The starting design is a nanobody with no reliably predicted placement on its target, an S24/S26 family peptidase from Actinomycetes. All structures and outcomes here come from computation, and none has been measured.

Target: MGLARVVGASMQPTLRAGDLLLVSYRRPPAVGGLVVARFADGTIAVKRAAEERQTRTGEPGWWLLSDNAAEGVDSRHRGVVGHAEVIAVPLARLWPRPRLL

Starting design: EVQLLESGGGLVQPGGSLRLSCAASGFISPFTFESWVRQAPGKGPEWVSGILVSSGDAYYAASVKGRFTISRDNSKNTLYLQMNSLRAEDTAVYYCARFTFYGGRLYFAPRGQGTLVTVSS

Predicted starting complex, target first:
């Protein structure tokens, strides 16, 4: 388990900058669920795992989307994110308003 | 129902130190996160520090990092906040909070009455 702090607006209204998240390093992602992932440019971000797709090499991965379509960079810009680049799964926001995610 | 009881507040001069305690009753698990939150007069609540019970990993708000130390005594089920180099802006009511992730659900205890810390000359 670990903590992550949200930066930026790409996951509004679901998550807002400054939110503290409890994350699991061991829980597998679910379709429609949140993930913390590393994109090819090294950026680490929270996104929604909208669907499973294949990478350009045919390997399984995730089509990751921002919940705020007007903000941030996601798979619409960077393509499918491989399973190895999923770092963690958010379980809950702990602050400022606790909620299961 | 978990009950949280804060203690250790008081009046202290700038630069001084206090140690807050939070005694808890009830269920605890390796997936419990405990934290300190403070509320200054006329302001909204501010998260101060947190600790994962399973690992002992500690986290701090930028405003207190380097001055405050969160710790936990698992044998006494007690959370502590050591506050050093206190400043006037640390004046607030301090509350502890507990969140437990268990069985796919998030449980949280109602906060207690808090303990007042006043930093004044």
């Amino acid at each position: 388990m670990g903590l992550a702090r949200v930066v930026g607006a790409s996951m509004q209204p679901t998550l807002r900058a400054g939110d503290l998240l409890l994350v699991s390093y061991r829980r597998p992602p679910a379709v429609g669920g949140l993930v913390v992932a590393r994109f090819a440019d090294g950026t680490i971000a929270v996104k929604r795992a909208a669907e499973e797709r294949q990478t350009r090499t045919g390997e399984p991965g995730w089509w990751l989307l921002s919940d705020n379509a007007a903000e941030g960079v996601d798979s619409r810009h960077r393509g499918v994110v491989g399973h190895a680049e999923v770092i963690a799964v958010p379980l809950a926001r702990l602050w400022p308003r606790p909620r299961l995610l | 129902e978990v009950q949280l009881l804060e203690s250790g507040g008081g009046l202290v001069q700038p630069g001084g130190s206090l140690r807050l305690s939070c005694a808890a009753s009830g269920f605890i698990s390796p997936f419990t996160f405990e934290s300190w939150v403070r509320q200054a007069p006329g302001k909204g609540p501010e998260w101060v520090s947190g600790i994962l019970v399973s690992s002992g990993d500690a986290y701090y708000a930028a405003s207190v990092k380097g001055r405050f130390t969160i710790s936990r005594d698992n044998s006494k089920n007690t959370l502590y906040l050591q506050m050093n180099s206190l400043r006037a802006e640390d004046t607030a009511v301090y509350y502890c909070a507990r969140f437990t992730f268990y069985g796919g659900r998030l449980y949280f205890a109602p906060r207690g009455q808090g303990t007042l810390v006043t930093v004044s000359s």

Numbering is sequential along each chain. Every edit is made to the nanobody, and each design builds on the running best and is compared with it.

## Design 1

Q: Neither L52 in CDR2 nor G104 in CDR3 has assignable contacts. What do L52→I and G104→S do?

A: Computed binding stays about level, and the start remains the running best. The nanobody still lacks a dependable placement.

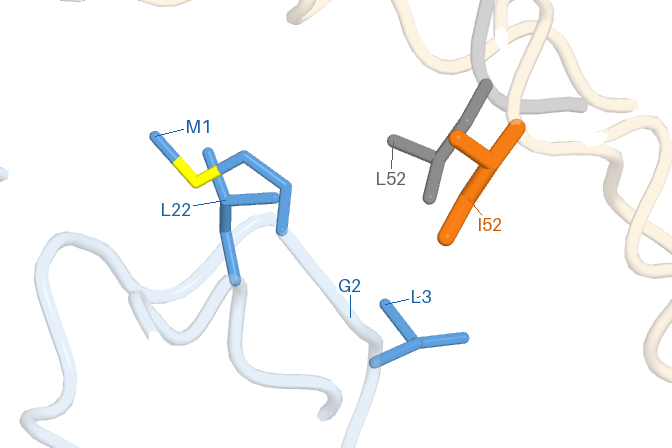
L52→I near target M1, G2, L3 and L22, with the old side chain gray, the new one orange and target residues blue. Only one of the repeated predictions is pictured each time, with dashes for its possible hydrogen bonds; the description keeps to bonds found in a majority of the models.

## Design 2

Q: Still without contacts to go on, what follows from F33→L in CDR1 with L52→F?

A: The modelled interface improves, and both edits carry forward. L33 rests on target L3, while F52 covers target M1, G2, L3 and L22. A broad ring plausibly suits this nonpolar patch, though this design cannot separate the two edits.

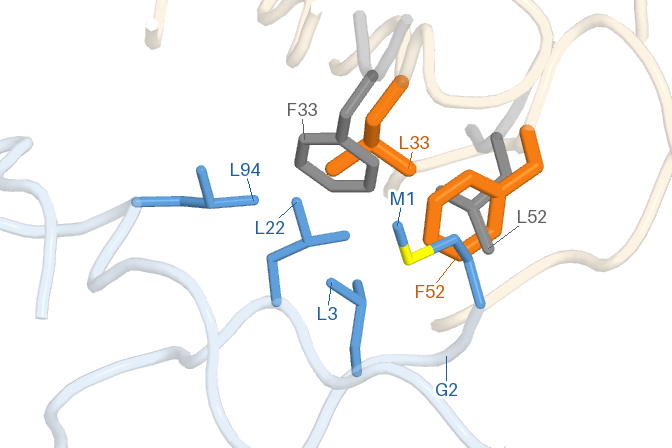
L52→F and F33→L with target M1, G2, L3, L22 and L94.

## Design 3

Q: F31 in CDR1 lies against target M1. How does F31→I fare?

A: It brings a predicted gain and joins the running best. I31 keeps target M1 and adds L22, suggesting that its branched shape fits here better than a flat ring.

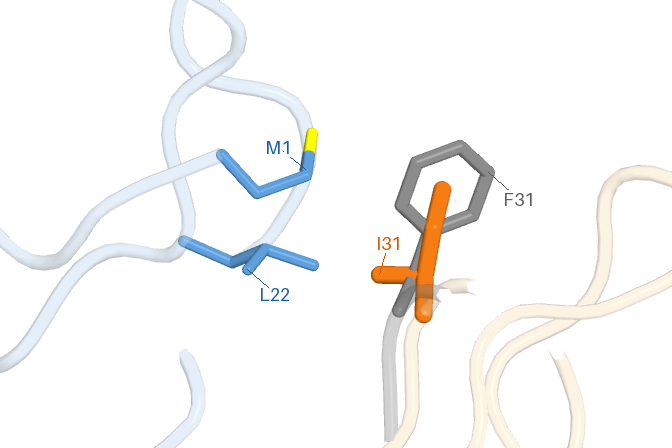
F31→I with target M1 and L22.

## Design 4

Q: F52 contacts target M1, G2, L3 and L22. What happens with F52→L?

A: Computed binding goes down sharply, so F52 stays. The nanobody can no longer be placed with confidence, perhaps because leucine covers too little of the patch.

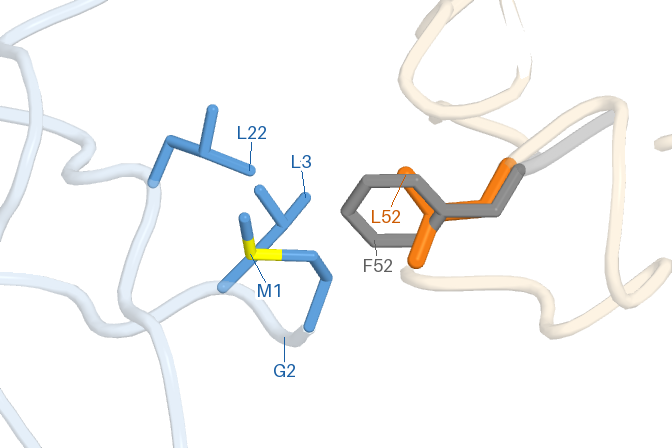
F52→L with target M1, G2, L3 and L22.

## Design 5

Q: L106 in CDR3 meets target L94, P98 and L100. What does L106→Y change?

A: The modelled interface deteriorates, and L106 is retained. Y106 touches target R99 and L100 but gives up L94 and P98. The bulkier ring probably fits poorly where that strand and loop meet.

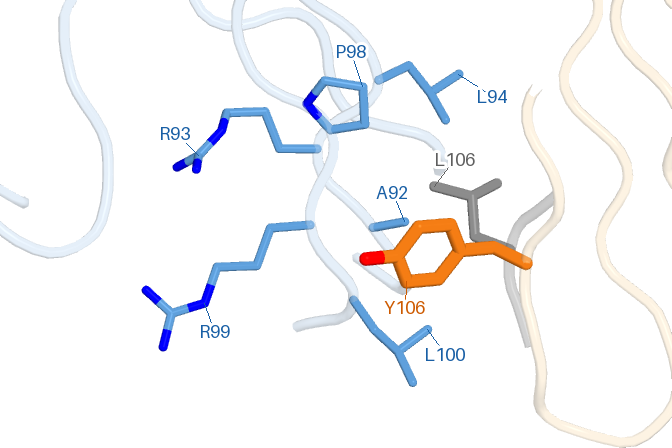
L106→Y with target A92, R93, L94, P98, R99 and L100.

## Design 6

Q: L33 touches target L3, and F101 in CDR3 touches target L22, L91 and L100. What comes of L33→F with F101→L?

A: The prediction hardly moves, and the running best stands. F33 adds target L94, L101 loses target L100, and F52 loses target L3. These shifts may offset one another.

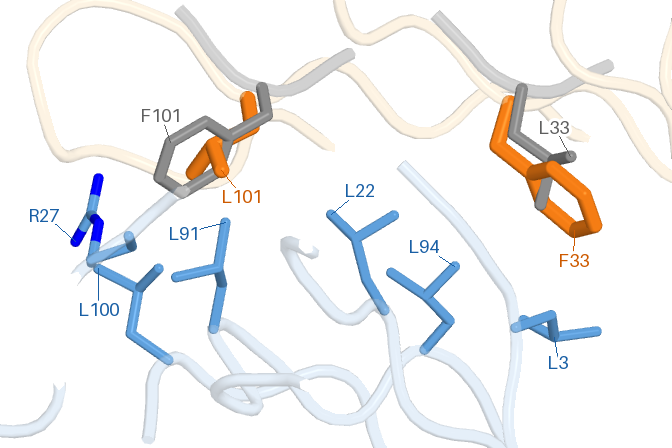
F101→L and L33→F with target L3, L22, R27, L91, L94 and L100.

## Design 7

Q: Y59 in CDR2 rests on target L3, and L106 on target L94, P98 and L100. How do Y59→I and L106→V fare together?

A: The predicted loss is large, and neither is kept. No reliable arrangement emerges. The shorter side chains may fall short of their partners, but either edit could be responsible.

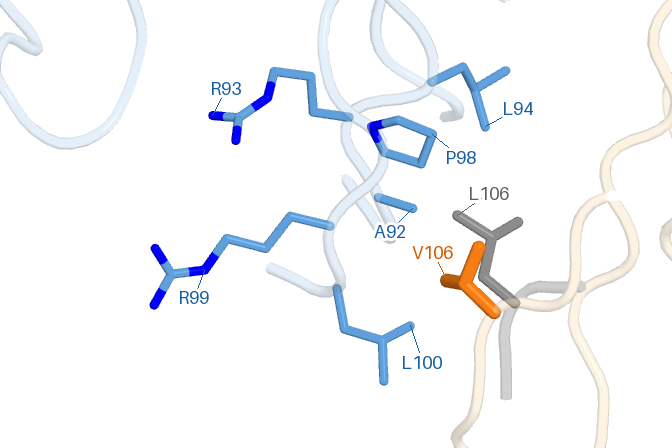
L106→V with target A92, R93, L94, P98, R99 and L100.

## Design 8

Q: F52→Y adds a hydroxyl to the ring covering target M1, G2, L3 and L22. What follows?

A: The modelled interface deteriorates badly, so the edit is dropped. The nanobody's position becomes uncertain. Burying a hydroxyl without a hydrogen-bond partner is costly, which may be the trouble on this nonpolar patch.

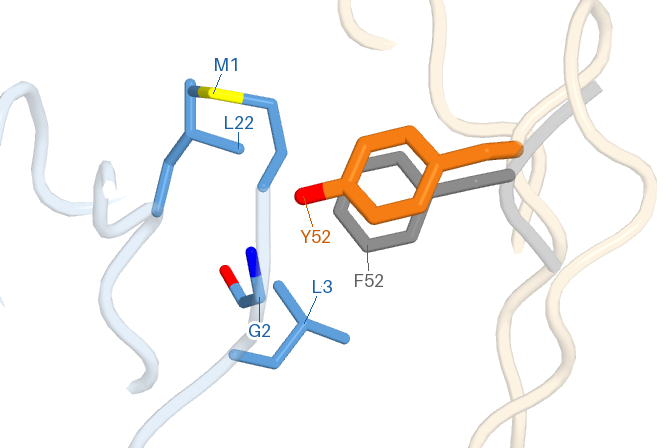
F52→Y with target M1, G2, L3 and L22.

## Design 9

Q: L33 and Y59 both lean on target L3. What do L33→I and Y59→L do?

A: Computed binding falls steeply, leaving the running best in place. The complex is too uncertain to yield contacts. As in design 7, Y59 is replaced, hinting that its ring matters, though neither design isolates it.

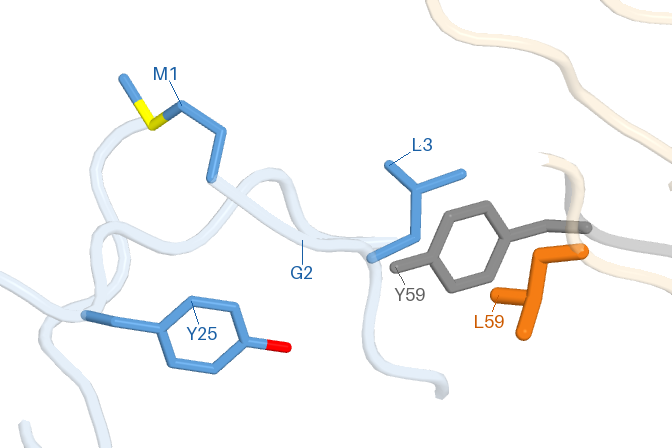
Y59→L with target M1, G2, L3 and Y25.

## Design 10

Q: F108 in CDR3 only grazes target P98. What is the effect of F108→V?

A: Computed binding goes up, making this the running best. Although smaller, V108 sits more fully against target P98. A compact side chain can probably approach the proline more easily.

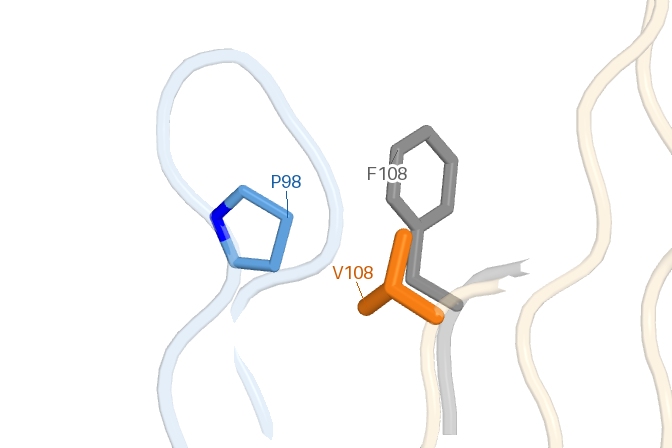
F108→V with target P98.

## Design 11

Q: F101 spans target L22, L91 and L100, while G104 brushes target L100. What happens with F101→Q and G104→A?

A: A large predicted loss rules out the pair. Q101 holds only target L22, and A104 still just brushes target L100. A polar amide among leucines is the likelier cause, though replacing glycine could also constrain CDR3.

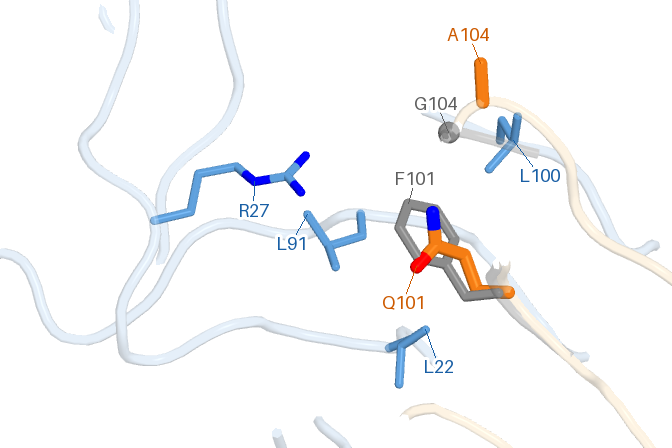
F101→Q and G104→A with target L22, R27, L91 and L100.

## Design 12

Q: I31 meets target M1 and L22, and F99 in CDR3 meets target L94. What comes of I31→L with F99→W?

A: Computed binding goes down, and neither edit carries forward. W99 lies against target L94, W95 and P98 and hydrogen-bonds to the L94 backbone, while L31 loses target L22. That loss may outweigh the new contacts, or tryptophan may carry its own cost.

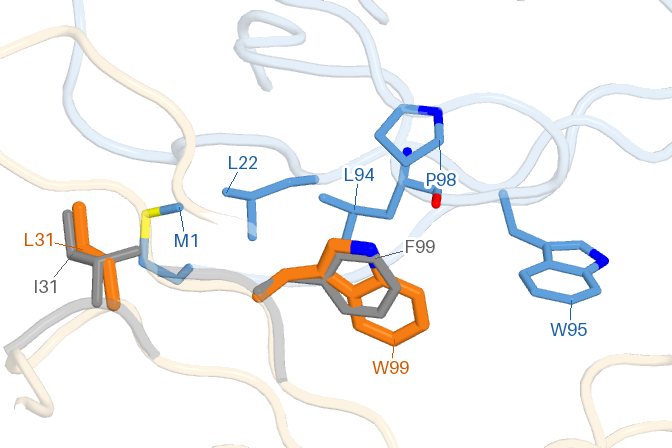
F99→W and I31→L with target M1, L22, L94, W95 and P98.

## Design 13

Q: F52→M puts a flexible chain where the ring meets target M1, G2, L3 and L22. How does it compare?

A: The result is a predicted loss, so F52 remains. M52 only skims target M1 and L22, suggesting that nonpolar character alone cannot replace the ring's flat face.

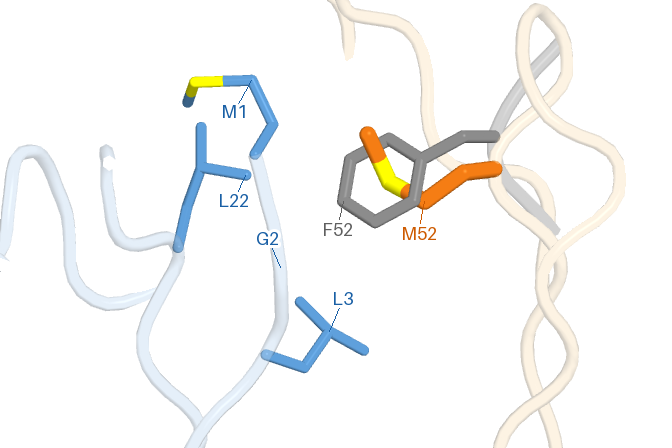
F52→M with target M1, G2, L3 and L22.

## Design 14

Q: With I31 against target M1 and L22, what does I31→L do alone?

A: The modelled interface deteriorates, and I31 stays. L31 again touches only target M1. Isoleucine branches nearer the backbone, which may let it meet target L22 where leucine and phenylalanine do not. This edit could account for design 12, leaving the effect of W99 unsettled.

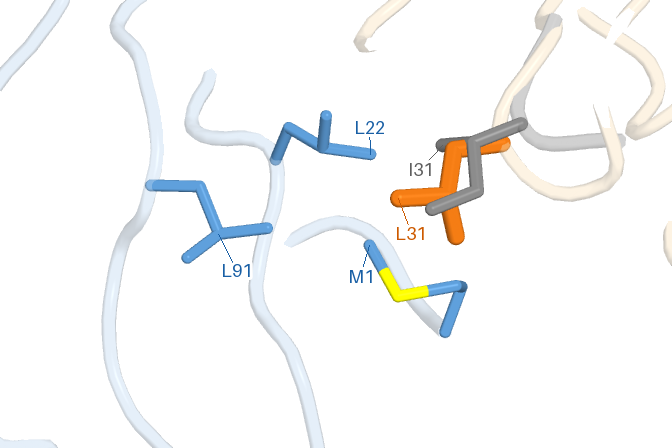
I31→L with target M1, L22 and L91.

## Design 15

Q: In the running best, L106 now contacts target L94, P98 and R99. What follows from L106→K?

A: Computed binding drops heavily, and the edit is set aside. No trustworthy placement remains. Lysine's positive charge is probably unwelcome beside nonpolar side chains and the likewise positive target R99.

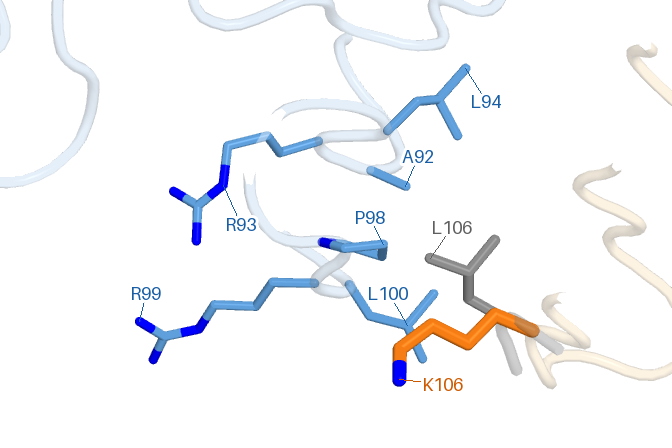
L106→K with target A92, R93, L94, P98, R99 and L100.

## Design 16

Q: F52→I swaps the ring on target M1, G2, L3 and L22 for a branched chain. What is the result?

A: The predicted loss is severe, and the running best holds. I52 makes only glancing contact with target M1. Elsewhere, F99 gains target P98 while F101 loses target L22, so the ring at 52 may also help position CDR3 on the target.

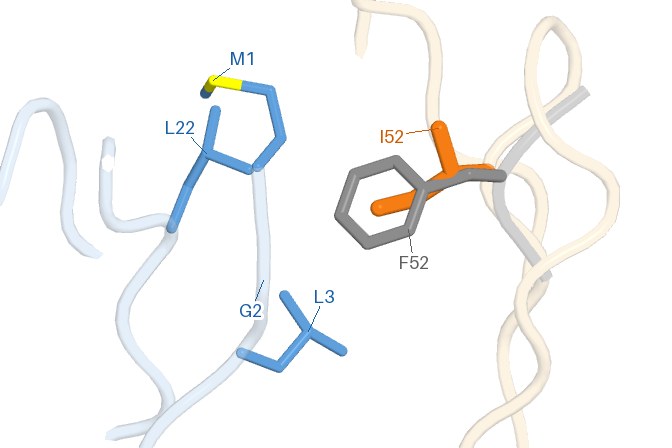
F52→I with target M1, G2, L3 and L22.

## The overall best

Design 10 ranks highest, carrying F31→I, F33→L, L52→F and F108→V. Its predicted gain over the start is large, and its interface is modelled with moderate confidence.

Sequence: EVQLLESGGGLVQPGGSLRLSCAASGFISPITLESWVRQAPGKGPEWVSGIFVSSGDAYYAASVKGRFTISRDNSKNTLYLQMNSLRAEDTAVYYCARFTFYGGRLYVAPRGQGTLVTVSS

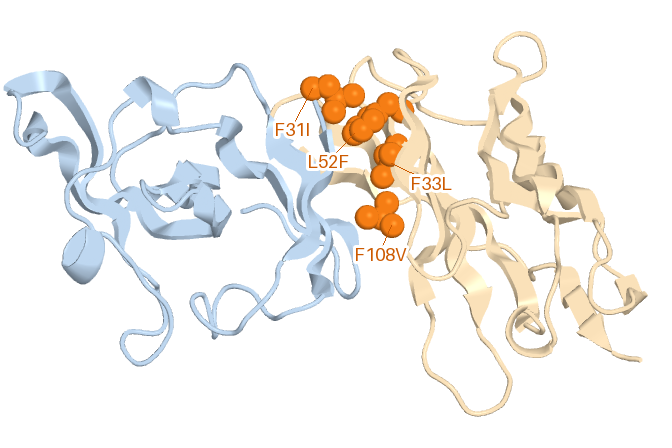
The whole final complex, with the target pale blue, the nanobody pale orange and side chains that differ from the start as orange spheres.

## What this target wants

The predictions favor a nonpolar surface shaped to the target's leucine-rich strands and neighbouring loops. On target M1, G2, L3 and L22, the clearest preference is for phenylalanine at binder position 52, supported by isoleucine at 31. Binder L33 and Y59 also cover target L3, with Y59 reaching target G2, though neither position is tested alone.

In CDR3, the predictions favor leucine at 106 and compact valine at 108, both against target P98. F99 rests on target L94, and position 101 appears to need a nonpolar side chain for target L22 and L91. Phenylalanine at 33 with leucine at 101 is tolerated. The unedited framework residues V37, P45 and W47 gather around target W95, with W47 also meeting target L3 and L20.

The predictions argue against leucine, isoleucine, methionine or tyrosine at 52, leucine or phenylalanine at 31, and tyrosine or lysine at 106. More tentatively, they discourage replacing the ring at 59 or making 101 polar. Across this site, a close nonpolar fit appears to count for more than bulk.